# Reshaping a minibinder against sigma-24

A phenylalanine on the target, the bacterial RNA polymerase subunit sigma-24, met the binder with both its aromatic side chain and its backbone. The site around it mixed hydrophobic residues with positively charged ones.

Target sequence: MLAVLDGPTDLALVQRVLALDDRHAFTSLVRRHQSPLRAFALRLCAGDVARADDTAQEAFLLAYRHLGSWRREAPLRSWLLKLCYRAFLTEQRRAHRRHERLDDDDRGLRPAAPEPGAPPPDPTPRRDVLRALAELKPEERAALALCFQQGLTHDEAAAVLDVPLGTLKSHVARGKERLRALLTGYATEAA

Starting 64-residue minibinder: SDDDDEDEERILISAFFSLVDAMEEAIREREEGGPDEEEEEELMAFLSPPLKEIIKMLKKLFDD

Folding the sequences together gives this model.
Amino acid sequence: MLAVLDGPTDLALVQRVLALDDRHAFTSLVRRHQSPLRAFALRLCAGDVARADDTAQEAFLLAYRHLGSWRREAPLRSWLLKLCYRAFLTEQRRAHRRHERLDDDDRGLRPAAPEPGAPPPDPTPRRDVLRALAELKPEERAALALCFQQGLTHDEAAAVLDVPLGTLKSHVARGKERLRALLTGYATEAA
Amino acid sequence: SDDDDEDEERILISAFFSLVDAMEEAIREREEGGPDEEEEEELMAFLSPPLKEIIKMLKKLFDD
Repeated sequence: MLAVLDGPTDLALVQRVLALDDRHAFTSLVRRHQSPLRAFALRLCAGDVARADDTAQEAFLLAYRHLGSWRREAPLRSWLLKLCYRAFLTEQRRAHRRHERLDDDDRGLRPAAPEPGAPPPDPTPRRDVLRALAELKPEERAALALCFQQGLTHDEAAAVLDVPLGTLKSHVARGKERLRALLTGYATEAA
Repeated sequence: SDDDDEDEERILISAFFSLVDAMEEAIREREEGGPDEEEEEELMAFLSPPLKEIIKMLKKLFDD
């Protein structure tokens, strides 16, 4: 079977990083994969750009430290998506624990008064769609993004999320059901 | 027959995410010194009709 390659493969770049400490090769890996990782991180973080950028950056830092752990049984991109999801979960747990500690100790300094007036009108459907996607549970957003944004099979997506195949399929099914409900609400607004 | 329906659903959901990603990328480029607000509005106006059409097709498929 003939493989057609447009430049150095992920494997070739990884081998240069591991064998030669070739940081230029690692920069090439980052440039190649940052766009799909940012897109996935945005789905995980429900459109929060700052969190998504931080999550993607952490995923690449983890990749640099643990590059030898990629076993080449799955594409490097799938392995990077797994690191991205783990970075998201770690930060989500840290944020939850910080909230609990701050709420118990010194929370009284945060009456965040909302800005006066109505929210500004948004002439694009972007905000409506992003708001709707944020209503999905994180694992449902992750499963939909892996299967439909990133093009992974259910088996591959289950491996990325480190869940049984049946659990992944449940997340996909529930995610699609919630997407259906959200799209029905969007049509009502358009009427 | 059932395989054809699952293929269409996958294509439409994938297209939905592709359009959402394109809209989000346009916003990121503006914030990083890319297109100004007028150019962003033109891109959003370009992407909105295909997004609305994909949503319409998904709703029809989900209801059937």

That phenylalanine, F148, lay against the binder's first helix, while the second helix reached target P125, R180 and L183. All structures and binding effects here were computed, not measured. Each candidate was compared with the parent sequence, meaning the best design up to that point.

1. Provided E24D and F62W were present, the binder's hold was predicted to tighten. In the first helix, the shorter D24 kept the salt bridge to target R43, added one to R126, and touched L42 instead of L130. In the second, the larger W62 extended its packing from target R180 to L179 and L183, and its backbone hydrogen-bonded to R180. Either could explain the gain, and both were carried forward.

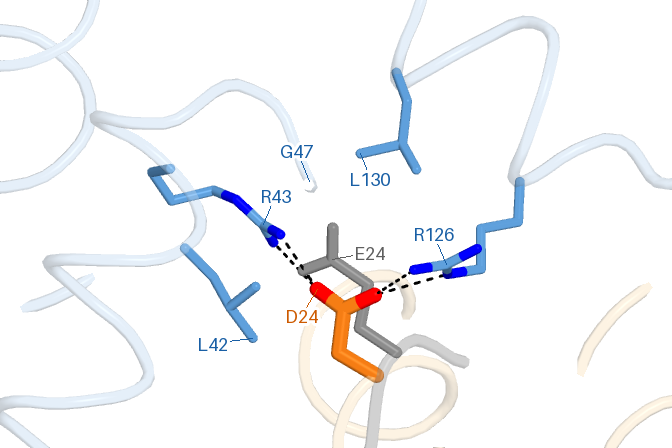
E24D near target L42, R43, R126 and L130, with the old side chain gray, the new one orange and target residues blue. In every panel, a dashed line is a polar contact in that particular model; only those that persist from model to model count as bonds in the text.

2. Under S14V and K52R, the modelled interface became neither stronger nor weaker. Valine, lacking a hydroxyl, replaced serine's hydrogen bond to the target F148 backbone with packing. R52 stayed against target P125 and added a hydrogen bond to the P123 backbone. The parent sequence was retained.

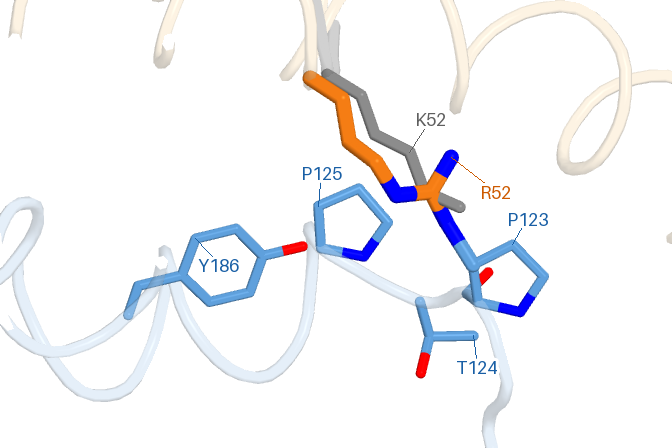
K52R beside target P123, T124, P125 and Y186.

3. If tested, V20L with M23Q was expected to come out level with the parent sequence. Binder V20 had only grazed target R43, V129 and L130, whereas leucine settled against V129. Q23 lay along target R126 as methionine had, but binder I27 lost its contact there. Neither substitution was kept.

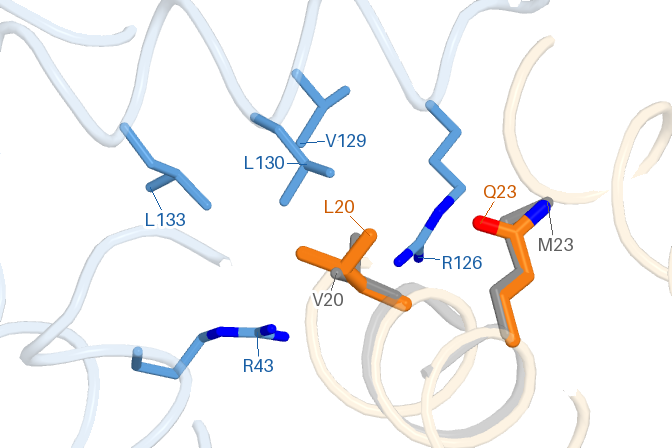
V20L and M23Q among target R43, R126, V129 and L130.

4. The D21Y and R28K variant was a worse predicted binder than the parent sequence. Tyrosine touched target A39 and L42 but gave up aspartate's salt bridge to R43 and hydrogen bond to Q149. K28 reached target V49 while remaining near the like-charged R38. The lost polar contacts may have outweighed the new packing, and the pair was dropped.

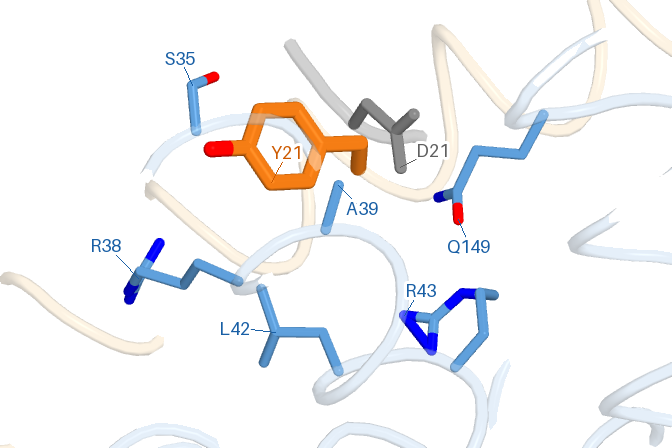
D21Y near target A39, L42, R43 and Q149.

5. So here was the deal with R10D, S14G and F17R: predicted binding was far worse. In the parent sequence, all three positions contacted target F148, and F17 also nestled against R43, L133, L144 and Q149. The rejected variant could not be placed reliably. Putting a charge in that largely hydrophobic pocket was a plausible cause, though glycine could also have destabilized the helix.

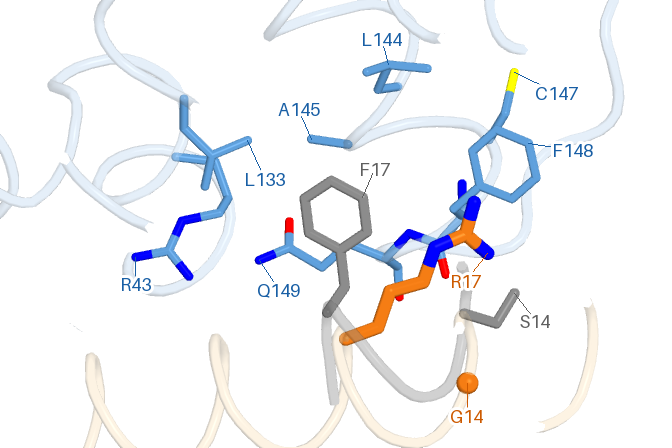
F17R and S14G laid onto the earlier design's pose, near target R43, L144, F148 and Q149.

6. With F17N, E32Y and K52H present, the binder's hold was predicted to loosen greatly. These replaced the ring against target F148, the acid paired with R38 and the lysine on P125. No dependable binding arrangement emerged, and the candidate was discarded. A small, polar asparagine probably filled the pocket poorly, though its effect was not isolated.

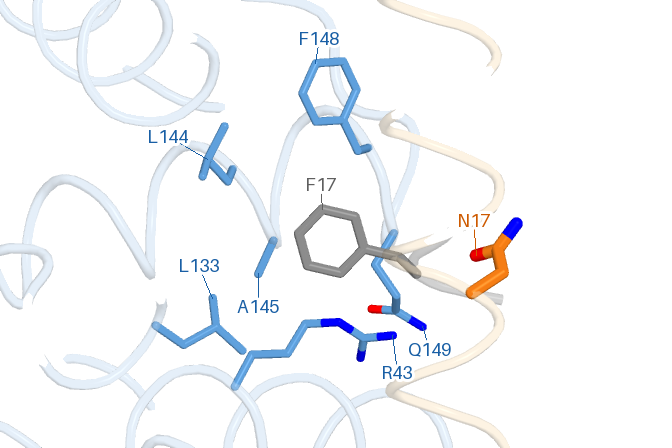
F17N among target L133, L144, F148 and Q149.

7. Under F17Y and V20Y, the computed interface became much weaker. Y17 kept most of phenylalanine's neighbours, exchanging target L133 for A145, while Y20 pressed against target R43, R126, V129, L130 and L133. The contacts alone did not explain the drop. Crowding or buried hydroxyls might have, and the parent sequence stood.

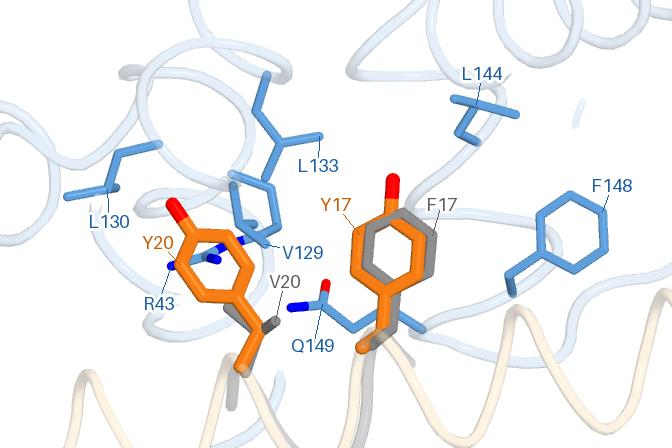
F17Y and V20Y near target R43, V129, L133 and F148.

8. If tested, I13L, V20L and K52R together were expected to come out ahead of the parent sequence. L20 rested against target R43, R126, V129 and L130, a patch valine had hardly reached. L13 still touched target F148 and K176, and R52 still touched P125. Fuller packing may have helped, but V20L and K52R had each appeared in a neutral candidate, so no single substitution could take the credit. All three were adopted.

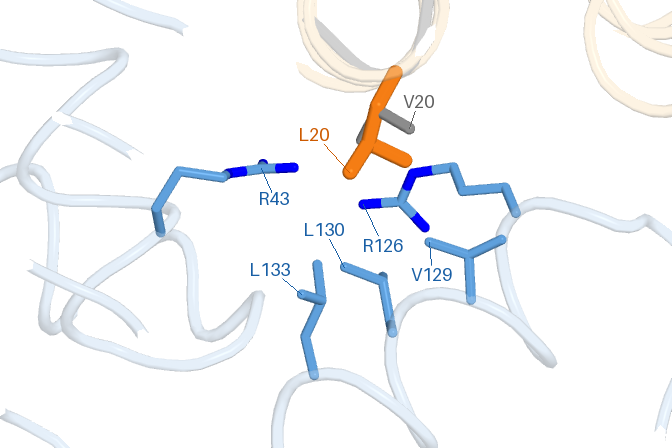
V20L beside target R43, R126, V129 and L130.

9. Against this target, the R10F, L20R and R28K variant was a far worse predicted binder than the parent sequence. R10 had hydrogen-bonded to the target C147 backbone, and R28 had paired with target D53. The variant gave no trustworthy complex and was dropped. One likely problem was the positive charge at binder position 20, between target R43 and R126.

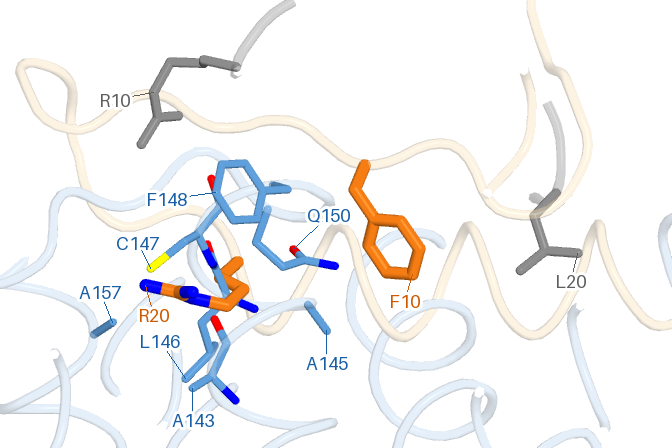
R10F and L20R laid onto the earlier design's pose, with target L146, C147 and F148.

10. The story with F17H, L20M and D21I was that modelled binding fell sharply. Histidine offered the target F148 pocket a smaller, more polar ring, methionine replaced the leucine on V129, and isoleucine could not reproduce aspartate's hydrogen bond to Q149. The binder's placement was too uncertain to show new contacts, and none of the three was kept.

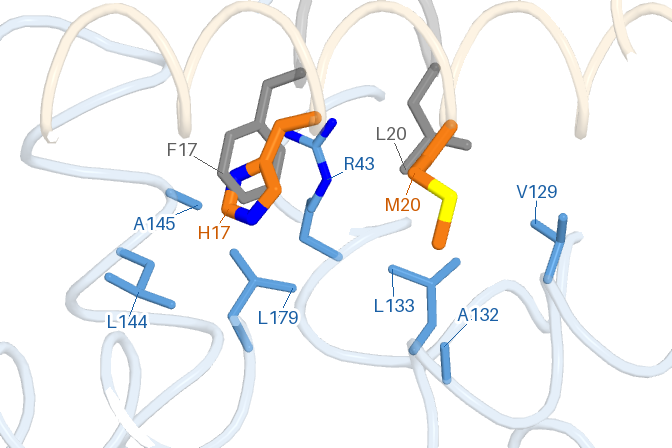
L20M and F17H near target R43, V129, L133 and L144.

11. Provided F16M, P35M and K59E were present, the hold was predicted to tighten. In the second helix, K59 had simply rested on target T184 and A187, whereas glutamate hydrogen-bonded to the backbone of G185, Y186 and A187. A carboxylate suits exposed backbone NH groups, making this an attractive but unproven explanation. M16 kept target V129 but lost L179, and loop position 35 made no lasting contact either way. All three entered the parent sequence.

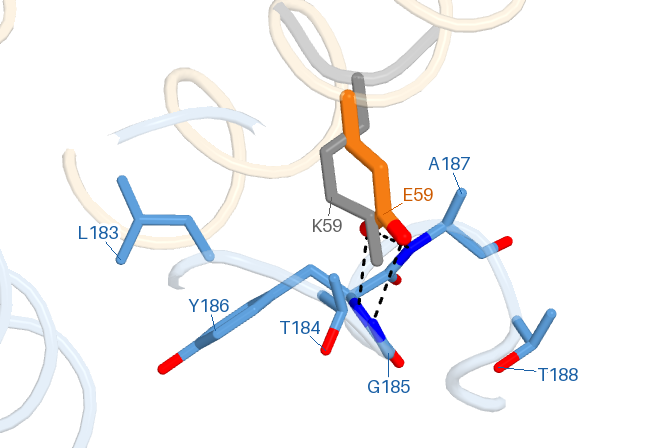
K59E beside target T184, G185, Y186 and A187.

12. Under R10D and E59R, predicted interface strength stayed about the same. D10 traded the hydrogen bond to the target C147 backbone for a salt bridge with K176. R59 gave up glutamate's backbone bonds but made one to target L183. Gains and losses may have balanced, and the parent sequence remained.

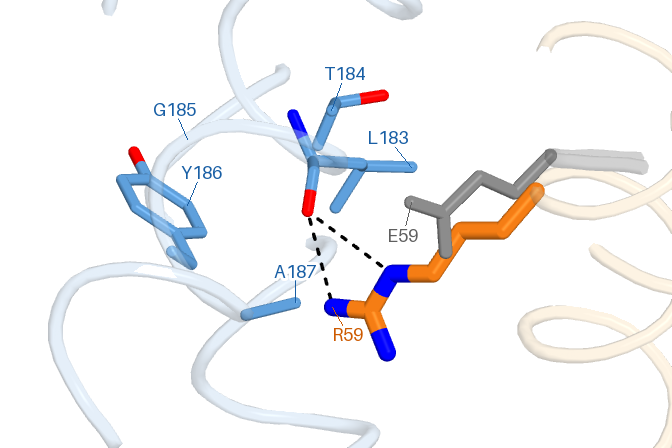
E59R near target L183, G185, Y186 and A187.

13. If tested, R10D, M23Q and E29A were expected to finish level with the parent sequence. D10 again paired with target K176, Q23 added a hydrogen bond to target R126, and position 29 stayed out of steady contact. None was kept, but this repeated tolerance of R10D suggested it had not been the main problem in candidate 5.

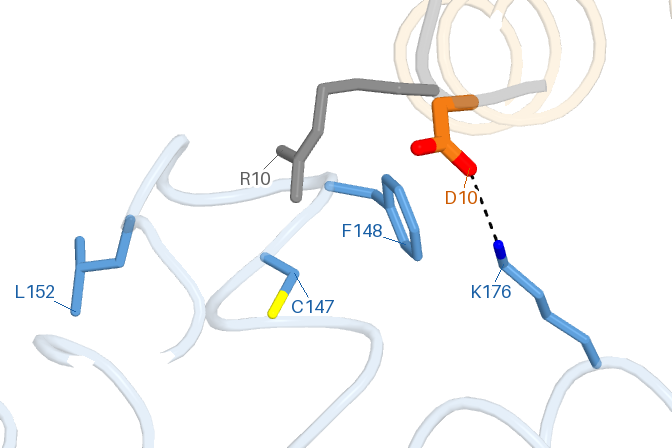
R10D among target C147, F148, L152 and K176.

14. The D7R and D21T variant was predicted to be about as good a binder as the parent sequence, which stayed in place. Position 7 had no stable target contact with either charge. Threonine preserved the hydrogen bond to target Q149, suggesting that a small polar side chain could suffice at binder position 21.

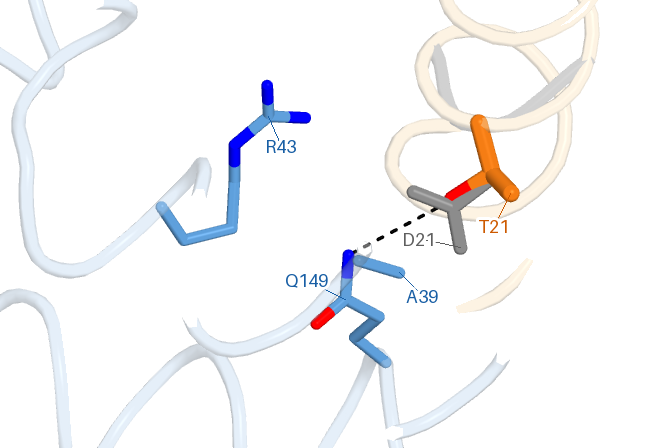
D21T beside target A39, R43 and Q149.

15. Here was the deal with E9R, R10H and R52K: the variant was computed to bind worse. Reversing the charge at position 9 broke its salt bridge to target K176, although binder E6 picked one up. H10 lost the hydrogen bond to target C147, and K52 kept P125 but lost Y186 and the salt bridge to E189. Any of these losses could have mattered, and the candidate was set aside.

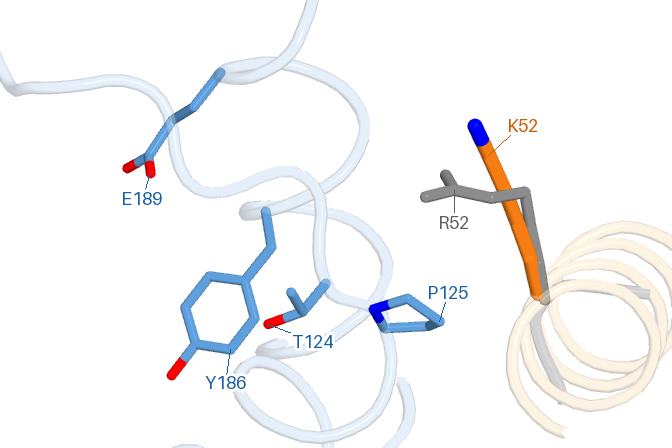
R52K near target P125, Y186 and E189.

16. With S14V and R28L present, the binder's grip was predicted to hold steady. V14 again swapped a hydrogen bond for packing on target F148. L28 removed the like charge beside target R38 and touched V49, but sacrificed the salt bridge to D53. These looked like even trades, and neither was adopted.

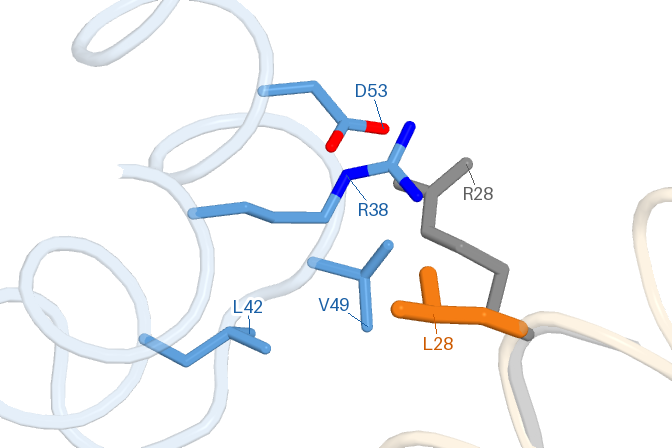
R28L among target R38, L42, V49 and D53.

17. If tested, E9D, E59D and K60P were expected to fall behind the parent sequence. D9 kept target K176 and added a salt bridge to R180. The shorter D59 hydrogen-bonded to target T184 but lost the backbone bonds from G185 to A187. Proline at 60 touched target R180 instead of A187 and may have distorted the second helix, where R52 and K56 both lost target Y186. The candidate was dropped.

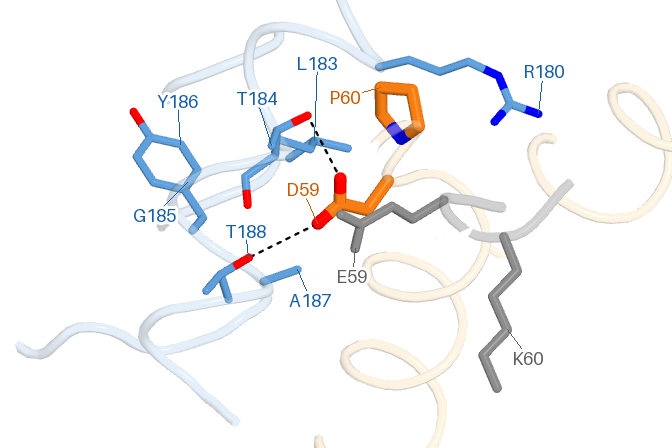
E59D and K60P near target R180, T184, Y186 and A187.

The best design was candidate 11, predicted to bind far better than the start, with a confidently modelled interface. It carried I13L, F16M, V20L, E24D, P35M, K52R, K59E and F62W.

Final sequence: SDDDDEDEERILLSAMFSLLDAMDEAIREREEGGMDEEEEEELMAFLSPPLREIIKMLEKLWDD

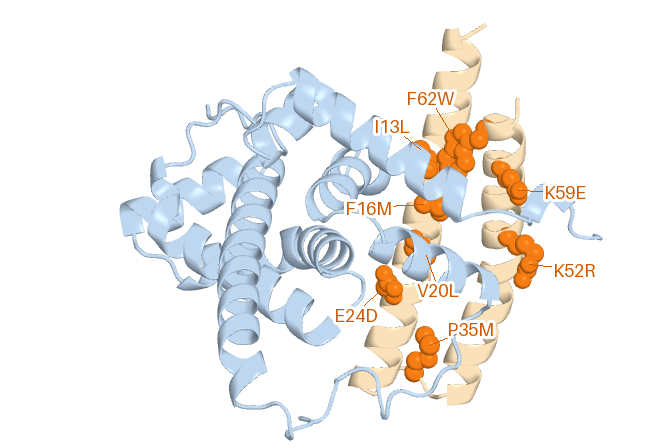
The final complex, with the target pale blue, the binder pale orange and side chains that differ from the start as orange spheres.

On the binder's first helix, the predictions favored a hydrophobic centre: F17 against target L133, L144 and F148, flanked by L13 and a medium-sized nonpolar residue such as L20. Around it, they favored acids facing the target's positive charges, with E9 at K176 and D24 between R43 and R126, plus a small hydrogen-bonding residue at 21 for target Q149.

On the second helix, they favored R52 against target Y186 and E189, a glutamate at 59 long enough to reach the target backbone from G185 to A187, and a large aromatic at 62 over target L179 and R180. Arginine at 59 was also tolerated alongside R10D, and binder positions 10, 14, 23 and 28 allowed some variety.

Because substitutions always came in groups, these preferences remained inferences. The predictions argued against tyrosine or arginine at 20, bulky hydrophobic residues at 21, a positive charge at 9 and proline at 60. Above all, they favored leaving F17 alone: every candidate that replaced it, even with tyrosine, was predicted to bind far worse.